The target was the DNA-binding protein YbaB from Nocardioides.

Target sequence: MPEPLAPATPMEQEWERTEVEVESPNGRVRVTLRGDHALTLWVDPTWYATVPVDALESELARTARLAYVERTRAYYRTWSRLAGREMRPATVPASPEQAEYLDRLQDVHAEGSADGGRVVLTMVGLSQFAVTIDPAVLRELDAPAFASVAARAALDCLAAHNRGWQELHAEVYLRNRPARAMSW

Starting minibinder sequence: SMIPIEEVFDELGEYLNYYPFSFRYIEKAINAVKKKAKEKGGEITEEEKKELKKEIDEIFNEIF

A model of the two together, with the target as the first chain:
């Protein structure tokens, strides 16, 4: 295991400075995500004051999906720059292990929450996002306070998502390894 | 017989696809392949390929 205090490598530093920004389809929500560790959310306060909770849930889920797509593009651009060659998400598996991994990725569930479970983001696989908000939150929190809570839930979900993928990868590639020299 | 070192880059790329917390380790692995490519002029034997992949596997074992 690498030490927690080890200096970040040059490409790690570049990834941690890499920022994506997306706007929701109705323009009332904006997300900025830097690396996988810093997320800023803006919700239009005028819209927030009158929005039905279901509409807010839907708009946030759509925004999360857009942000994840842009984050994935940025991730592969960073990897491509490091490798000096184009790196792309796999679409055709190159081995039985990769085929299993890619297939099972679609079933990895992740959940993040904040405000005592009153704001929850869920993610399944690469593209299924849902947001659940206790309606009392809209009565108790203004737009900036809600945005802060929702950002925490989103980062929590992303962290869970990344852990689930790492665990699946290890399960598929390490458990299916017949000899140590042939792990990959 | 000699094989192009690009095979190792390709195999590494397939192994690491969709592994989001790996830039620290991706960077170390890529640099090991680049170093070997510079030393050997871009072609290696099957035995050298196996040795390089073992070296890279040890980088990933450091995760645990």

Nothing was measured experimentally; all structures and binding effects are computational predictions.

## Mutant G13Q/E14D

For G13Q/E14D, predicted affinity rose relative to the starting design. In the binder's first helix, Gly13 had only grazed target Trp79 and Met87, whereas Gln13 rested against Met87. Asp14 preserved the contact with target Ala94 and the backbone hydrogen bond to Gln98. The added glutamine side chain plausibly helped, although neither mutation was tested alone. Both were carried forward in the current lead.

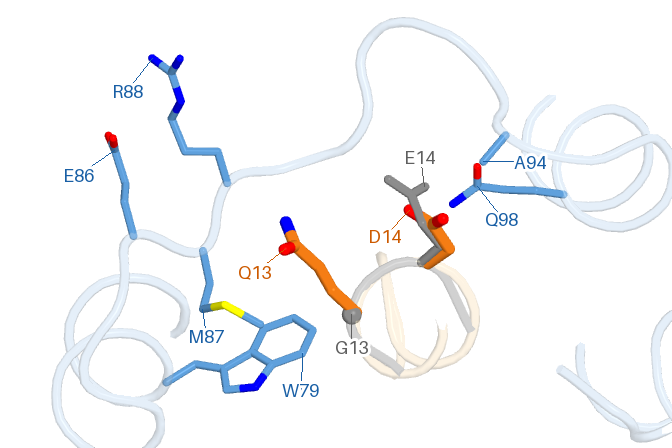
G13Q and E14D near target Trp79, Met87, Ala94 and Gln98, with old side chains in gray, new ones in orange and target residues in blue. Dashes in these pictures mark polar contacts in a single prediction; the text follows the consensus of the predictions, so the two can differ.

## Mutant Y15S/P20H

Mutant Y15S/P20H was predicted to be affinity-lowering and was set aside. Binder Tyr15 had lain against target His169, Tyr173, Ser183 and Trp184, but serine reached only Trp184. In the adjoining binder loop, His20 kept proline's contact with target Trp165 but not with Asn162. Loss of the broad aromatic surface was a likely cost, inseparable here from the loop change.

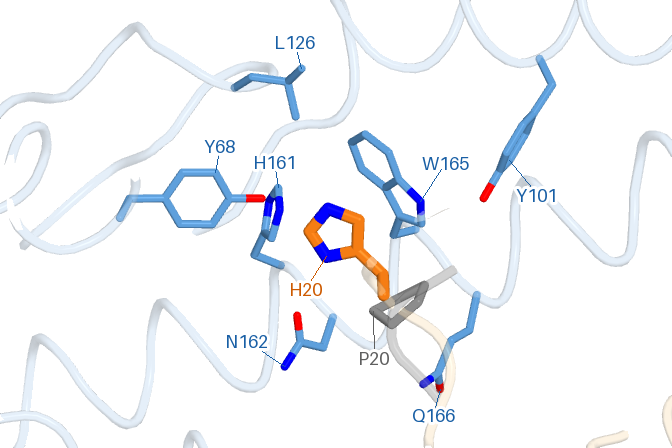
P20H beside target Asn162, Trp165 and Gln166.

## Mutant E6Q/E11G

In terms of predicted binding, E6Q/E11G made the binder inferior to the current lead. Neutral Gln6 gave up the salt bridge to target Arg85, and Gly11 scarcely reached target Trp184, against which glutamate had rested. Either loss could have mattered, as could the tendency of glycine to destabilize a helix.

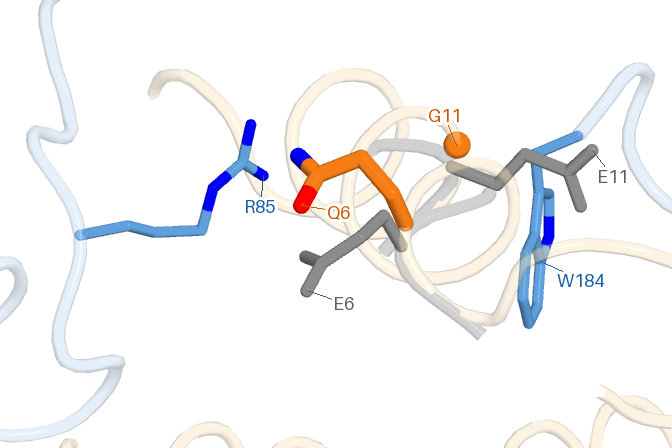
E6Q and E11G with target Arg85 and Trp184.

## Mutant N17Y/K53M

The computed outcome for N17Y/K53M was a binder likely looser than the current lead. In the binder loop, Asn17 had hydrogen-bonded to target Tyr76 and the backbone of Arg88 and Ala90, while Lys53, in the third helix, had bonded to the backbone of target Trp184. The mutant could not be placed reliably on the target, so its contacts were unknown and disruption of these polar links remained a conjecture.

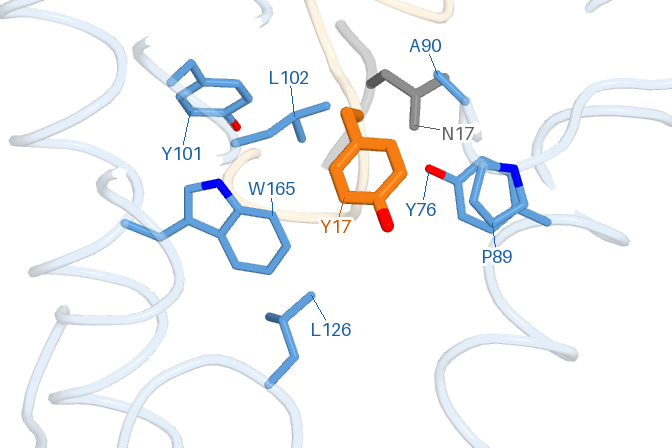
N17Y shown with target Tyr76, Pro89, Ala90 and Tyr101.

## Mutant K34Q

For K34Q, modelled affinity fell relative to the current lead. Lys34, in the binder's second helix, had donated a hydrogen bond to the backbone of target Leu82 and touched Ala83; glutamine hardly met either. These target residues end a helix, where exposed carbonyls favor a positive partner, which may explain why a shorter, neutral side chain served less well.

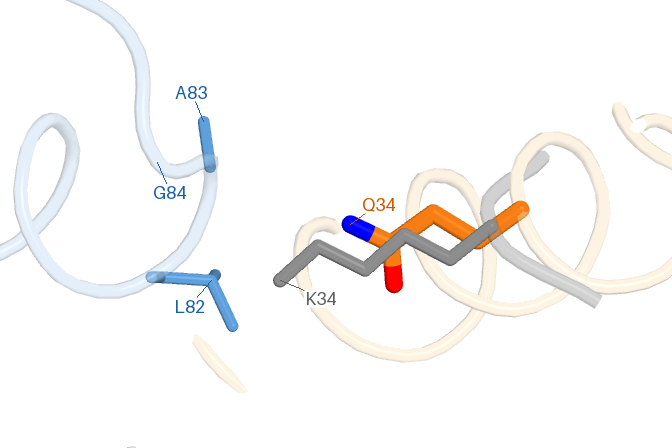
K34Q next to target Leu82, Ala83 and Gly84.

## Mutant E11N/P20K

The predictions classed E11N/P20K as affinity-lowering. Binder Asn11 still touched target Trp184, although its neighbor Leu12 no longer did. Lys20 gained a hydrogen bond to target Tyr68, but lost proline's contact with Asn162 and brought a positive charge close to target Arg71. Repulsion and a less constrained loop may have outweighed the new bond, though Asn11 could also have contributed.

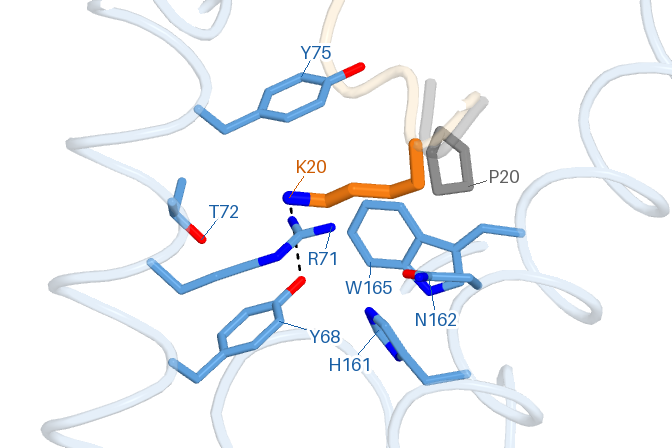
P20K among target Tyr68, Arg71, Asn162 and Trp165.

## Mutant F23L/K34Y

With F23L/K34Y, binding was expected to be inferior to that of the current lead. Phe23, in the binder's second helix, had nestled among target Met11, Trp15, Tyr75, Thr78 and Trp79; leucine retained all but Trp79. Tyr34 bonded to the backbone of target Ala83 instead of Leu82. Poorer filling of a largely aromatic pocket and removal of the lysine charge were both plausible causes.

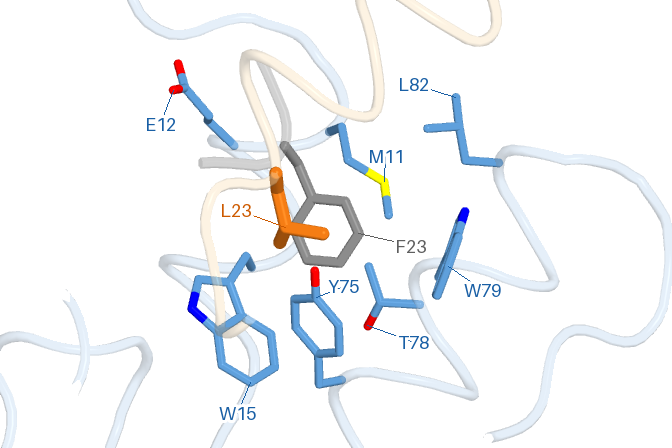
F23L surrounded by target Met11, Trp15, Tyr75, Thr78 and Trp79.

## Mutant Y15L

Y15L yielded a binder predicted to be looser than the current lead. Leucine preserved the backbone hydrogen bond to target His169 and the contacts with Tyr173 and Trp184, but no longer lay against His169 or Ser183. This isolated change suggested that hydrophobicity alone was insufficient at binder position 15, and that the reach and flat ring of tyrosine mattered.

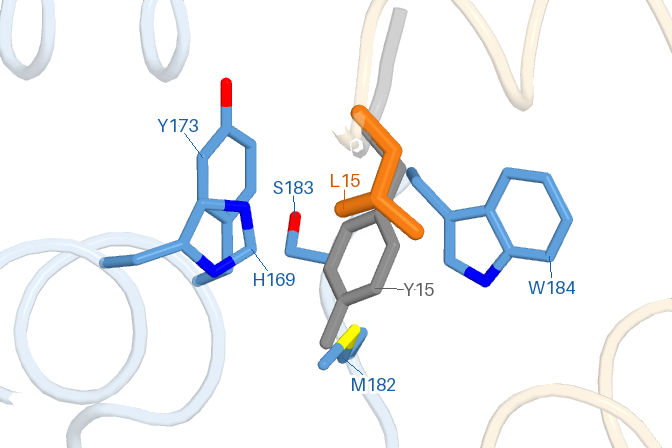
Y15L beside target His169, Tyr173, Ser183 and Trp184.

## Mutant F9L/F64Y

For F9L/F64Y, predicted affinity rose above that of the current lead, and both mutations were kept. Binder Leu9 leaned on target Arg85 as phenylalanine had. At the binder's C-terminus, Tyr64 maintained contact with target Ala170 and Leu174 and added a hydrogen bond to His169. Binder Tyr15 also gained a bond to target Ser183, while Asn17 lost its bond to the target's Arg88 backbone. The new polar contacts may have helped, but neither mutation could be credited separately.

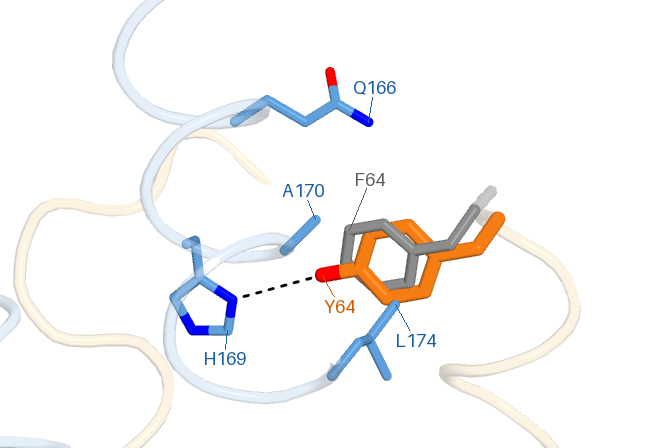
F64Y near target Gln166, His169, Ala170 and Leu174.

## Mutant F21V

Mutant F21V was computed to be affinity-enhancing and became the current lead. In the binder loop, Phe21 had merely brushed target Tyr75 and His169, and valine likewise only skirted Tyr75, so direct contacts explained little. Neighboring Pro20 gained contact and a backbone hydrogen bond with target Gln166, while binder Tyr19 lost its links to target Tyr75 and Trp165. The smaller, branched residue perhaps let the loop settle more favorably.

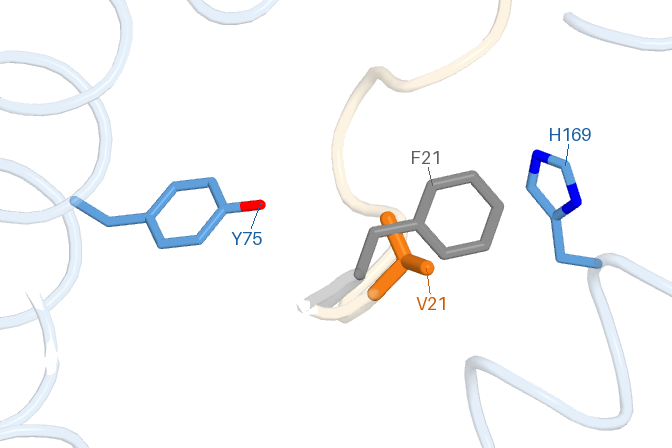
F21V with target Tyr75 and His169.

## Mutant Y15R

In terms of modelled binding, Y15R made the binder far inferior to the current lead. Arginine still lay against target Tyr173 and Trp184, but forfeited both packing and hydrogen bonding with His169 and Ser183. Binder Asn17 and Tyr18 also lost bonds to target Tyr76 and Tyr101, respectively. A flexible, charged chain apparently could not replace the tyrosine ring, consistent with the serine and leucine mutants.

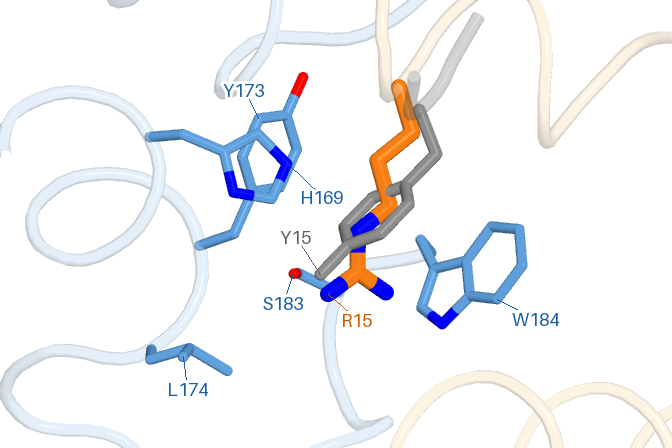
Y15R among target His169, Tyr173, Ser183 and Trp184.

## Mutant Y18N

The prediction for Y18N was a binder much looser than the current lead. This loop position kept its backbone hydrogen bonds to target Tyr76 and Tyr101, and asparagine added a bond to the backbone of Ala90. However, it fell short of target Leu105 and Leu126, which tyrosine had reached, and binder Pro20 disengaged from target Gln166. The extra polar bond seemed poor compensation for an aromatic ring in a hydrophobic pocket.

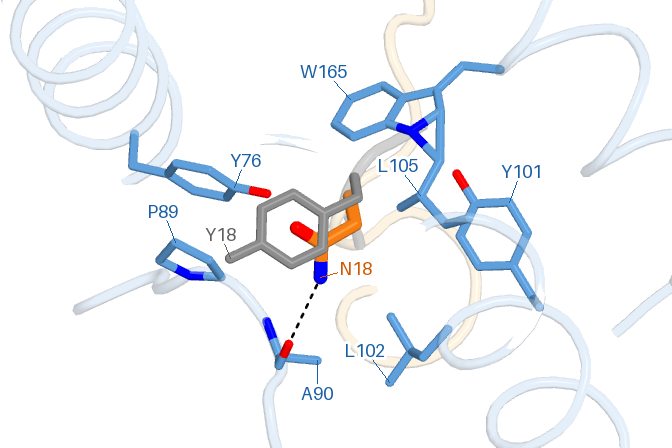
Y18N amid target Tyr76, Ala90, Tyr101, Leu102, Leu105 and Trp165.

## Mutant V8I

For V8I, predicted affinity stayed about level with the current lead, which was retained. Val8, in the binder's first helix, had rested on target Trp184, whereas the larger isoleucine made only glancing contact. Elsewhere, binder Ile26 came against target Leu82. These small changes may have offset each other.

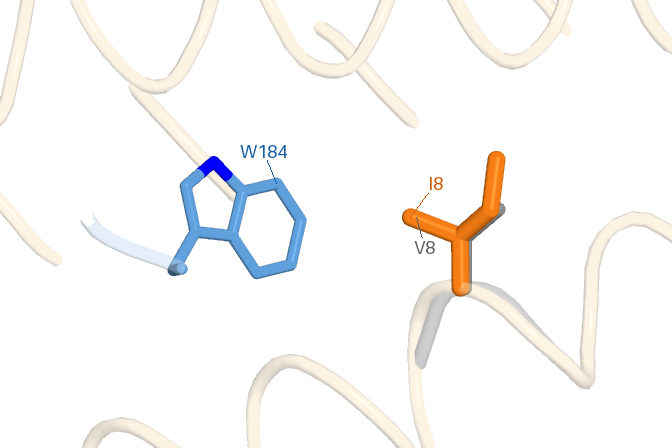
V8I beside target Trp184.

## Mutant F60A

Mutant F60A was predicted to be strongly affinity-lowering. Phe60, in the binder's third helix, had pressed against target Trp184; alanine lost this contact and only grazed Leu174. The binder's first helix also changed partners, with Leu9 leaving target Arg85 and Asp14 exchanging target Ala94 for a salt bridge to Arg85. The phenyl ring probably both cradled the tryptophan and supported the arrangement of the binder's helices.

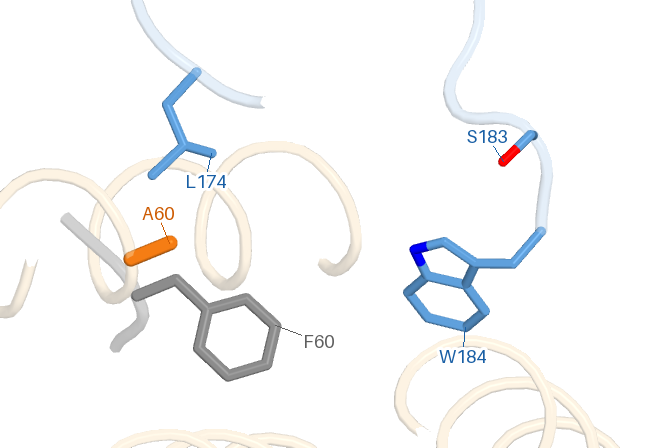
F60A near target Leu174, Ser183 and Trp184.

## Mutant N17S/P20N

In computed binding, N17S/P20N left the binder inferior to the current lead. Ser17 made a backbone hydrogen bond to target Tyr76 but lacked asparagine's hold on Pro89 and Ala90. Asn20 bonded to target Arg71 and stayed against Trp165, while losing Asn162 and Gln166. The binder also shifted on the target, suggesting that one or both original loop residues helped fix its position.

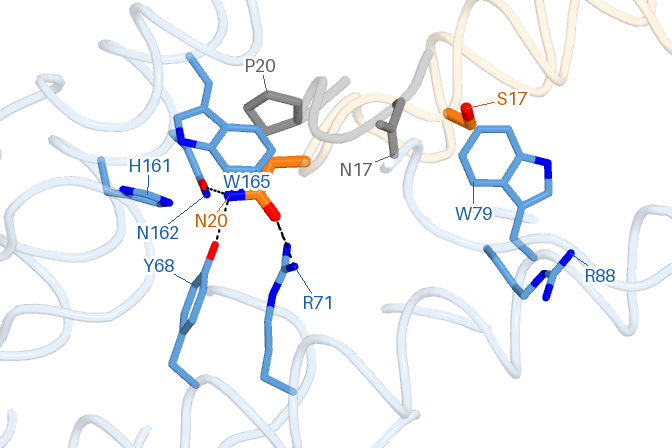
N17S and P20N with target Arg71, Trp79, Arg88, Asn162 and Trp165.

## Mutant V21F/K53L

The modelled result for V21F/K53L was a binder likely looser than the current lead. The restored Phe21 touched target His169. Leu53 remained against target Trp184, but lost lysine's hydrogen bonds to that residue and its contact with Met182. Because Trp184 ends the target chain, a positive side chain may suit it, although undoing the favorable F21V could by itself have explained the decline.

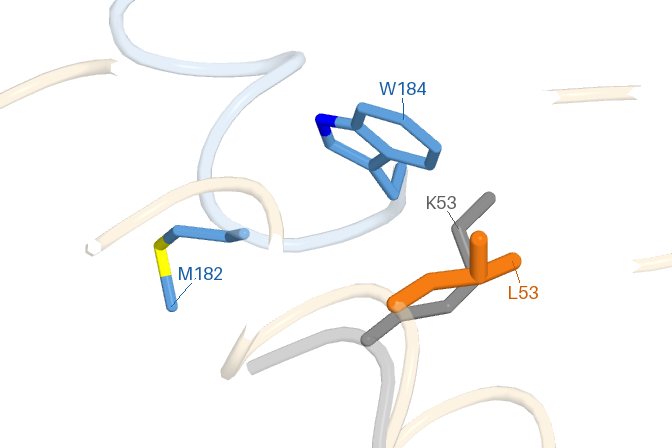
K53L beside target Met182 and Trp184.

## Mutant V21F/F23M

For V21F/F23M, expected affinity fell relative to the current lead. Binder Phe21 scarcely met target Tyr75, much like valine. Met23 kept target Trp15, Tyr75 and Thr78 and gained Glu12, but relinquished Met11 and Trp79. Methionine, like leucine, thus failed to span the pocket, although its effect could not be separated from the reversion at position 21.

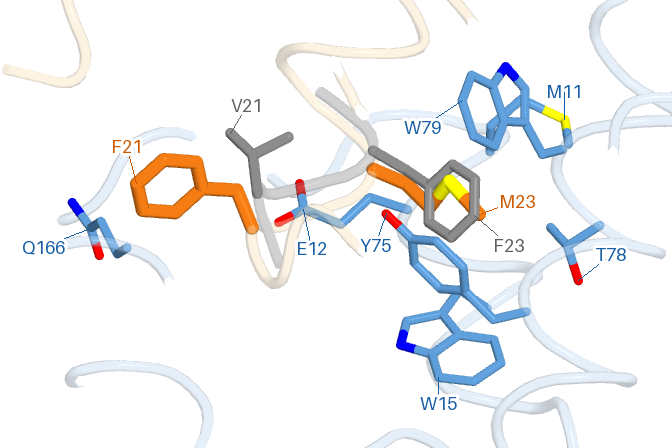
V21F and F23M among target Met11, Glu12, Trp15, Tyr75 and Trp79.

## The final design

The best design was F9L/G13Q/E14D/F21V/F64Y, which was predicted to bind far better than the starting design and had a confidently modelled interface.

Final sequence: SMIPIEEVLDELQDYLNYYPVSFRYIEKAINAVKKKAKEKGGEITEEEKKELKKEIDEIFNEIY

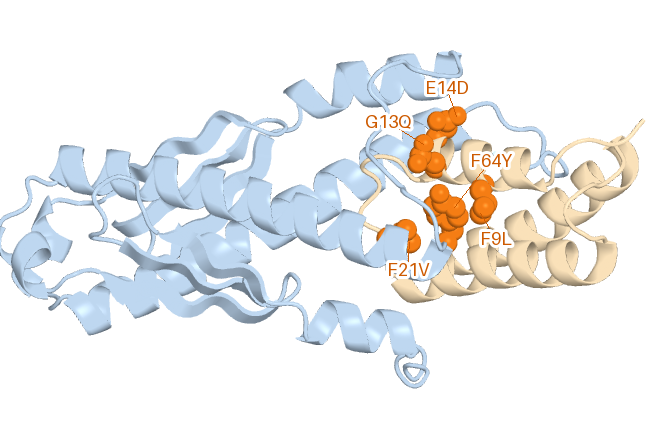
The final complex, with the target in pale blue, the binder in pale orange and side chains that differ from the start as orange spheres.

## What the predictions favored

The predictions favored large aromatic side chains at the binder's main anchors: Tyr15 against target His169, Tyr173 and Trp184; Tyr18 reaching target Leu105 and Leu126; and Phe60 against target Trp184. Single mutations supported each of these, as well as a lysine at position 34 to meet the backbone of target Leu82.

Paired mutations gave less direct support for binder Phe23 in the pocket lined by target Trp15 and Trp79, for a hydrogen-bonding Asn17 and a rigid Pro20 in the loop, and for charged Glu6 and Lys53 facing target Arg85 and Trp184, respectively. Valine was preferred to phenylalanine at binder position 21. Gln13 with Asp14, and Leu9 with Tyr64, were favored as pairs, although the bond from Tyr64 to target His169 was absent from the final model.

The changes to avoid, on this computed evidence, were replacing the aromatic anchors with smaller or flexible residues, neutralizing the binder's charged contacts and, more tentatively, placing a positive charge near target Arg71. The predicted gains came from adjusting residues around the anchors while leaving the anchors themselves intact.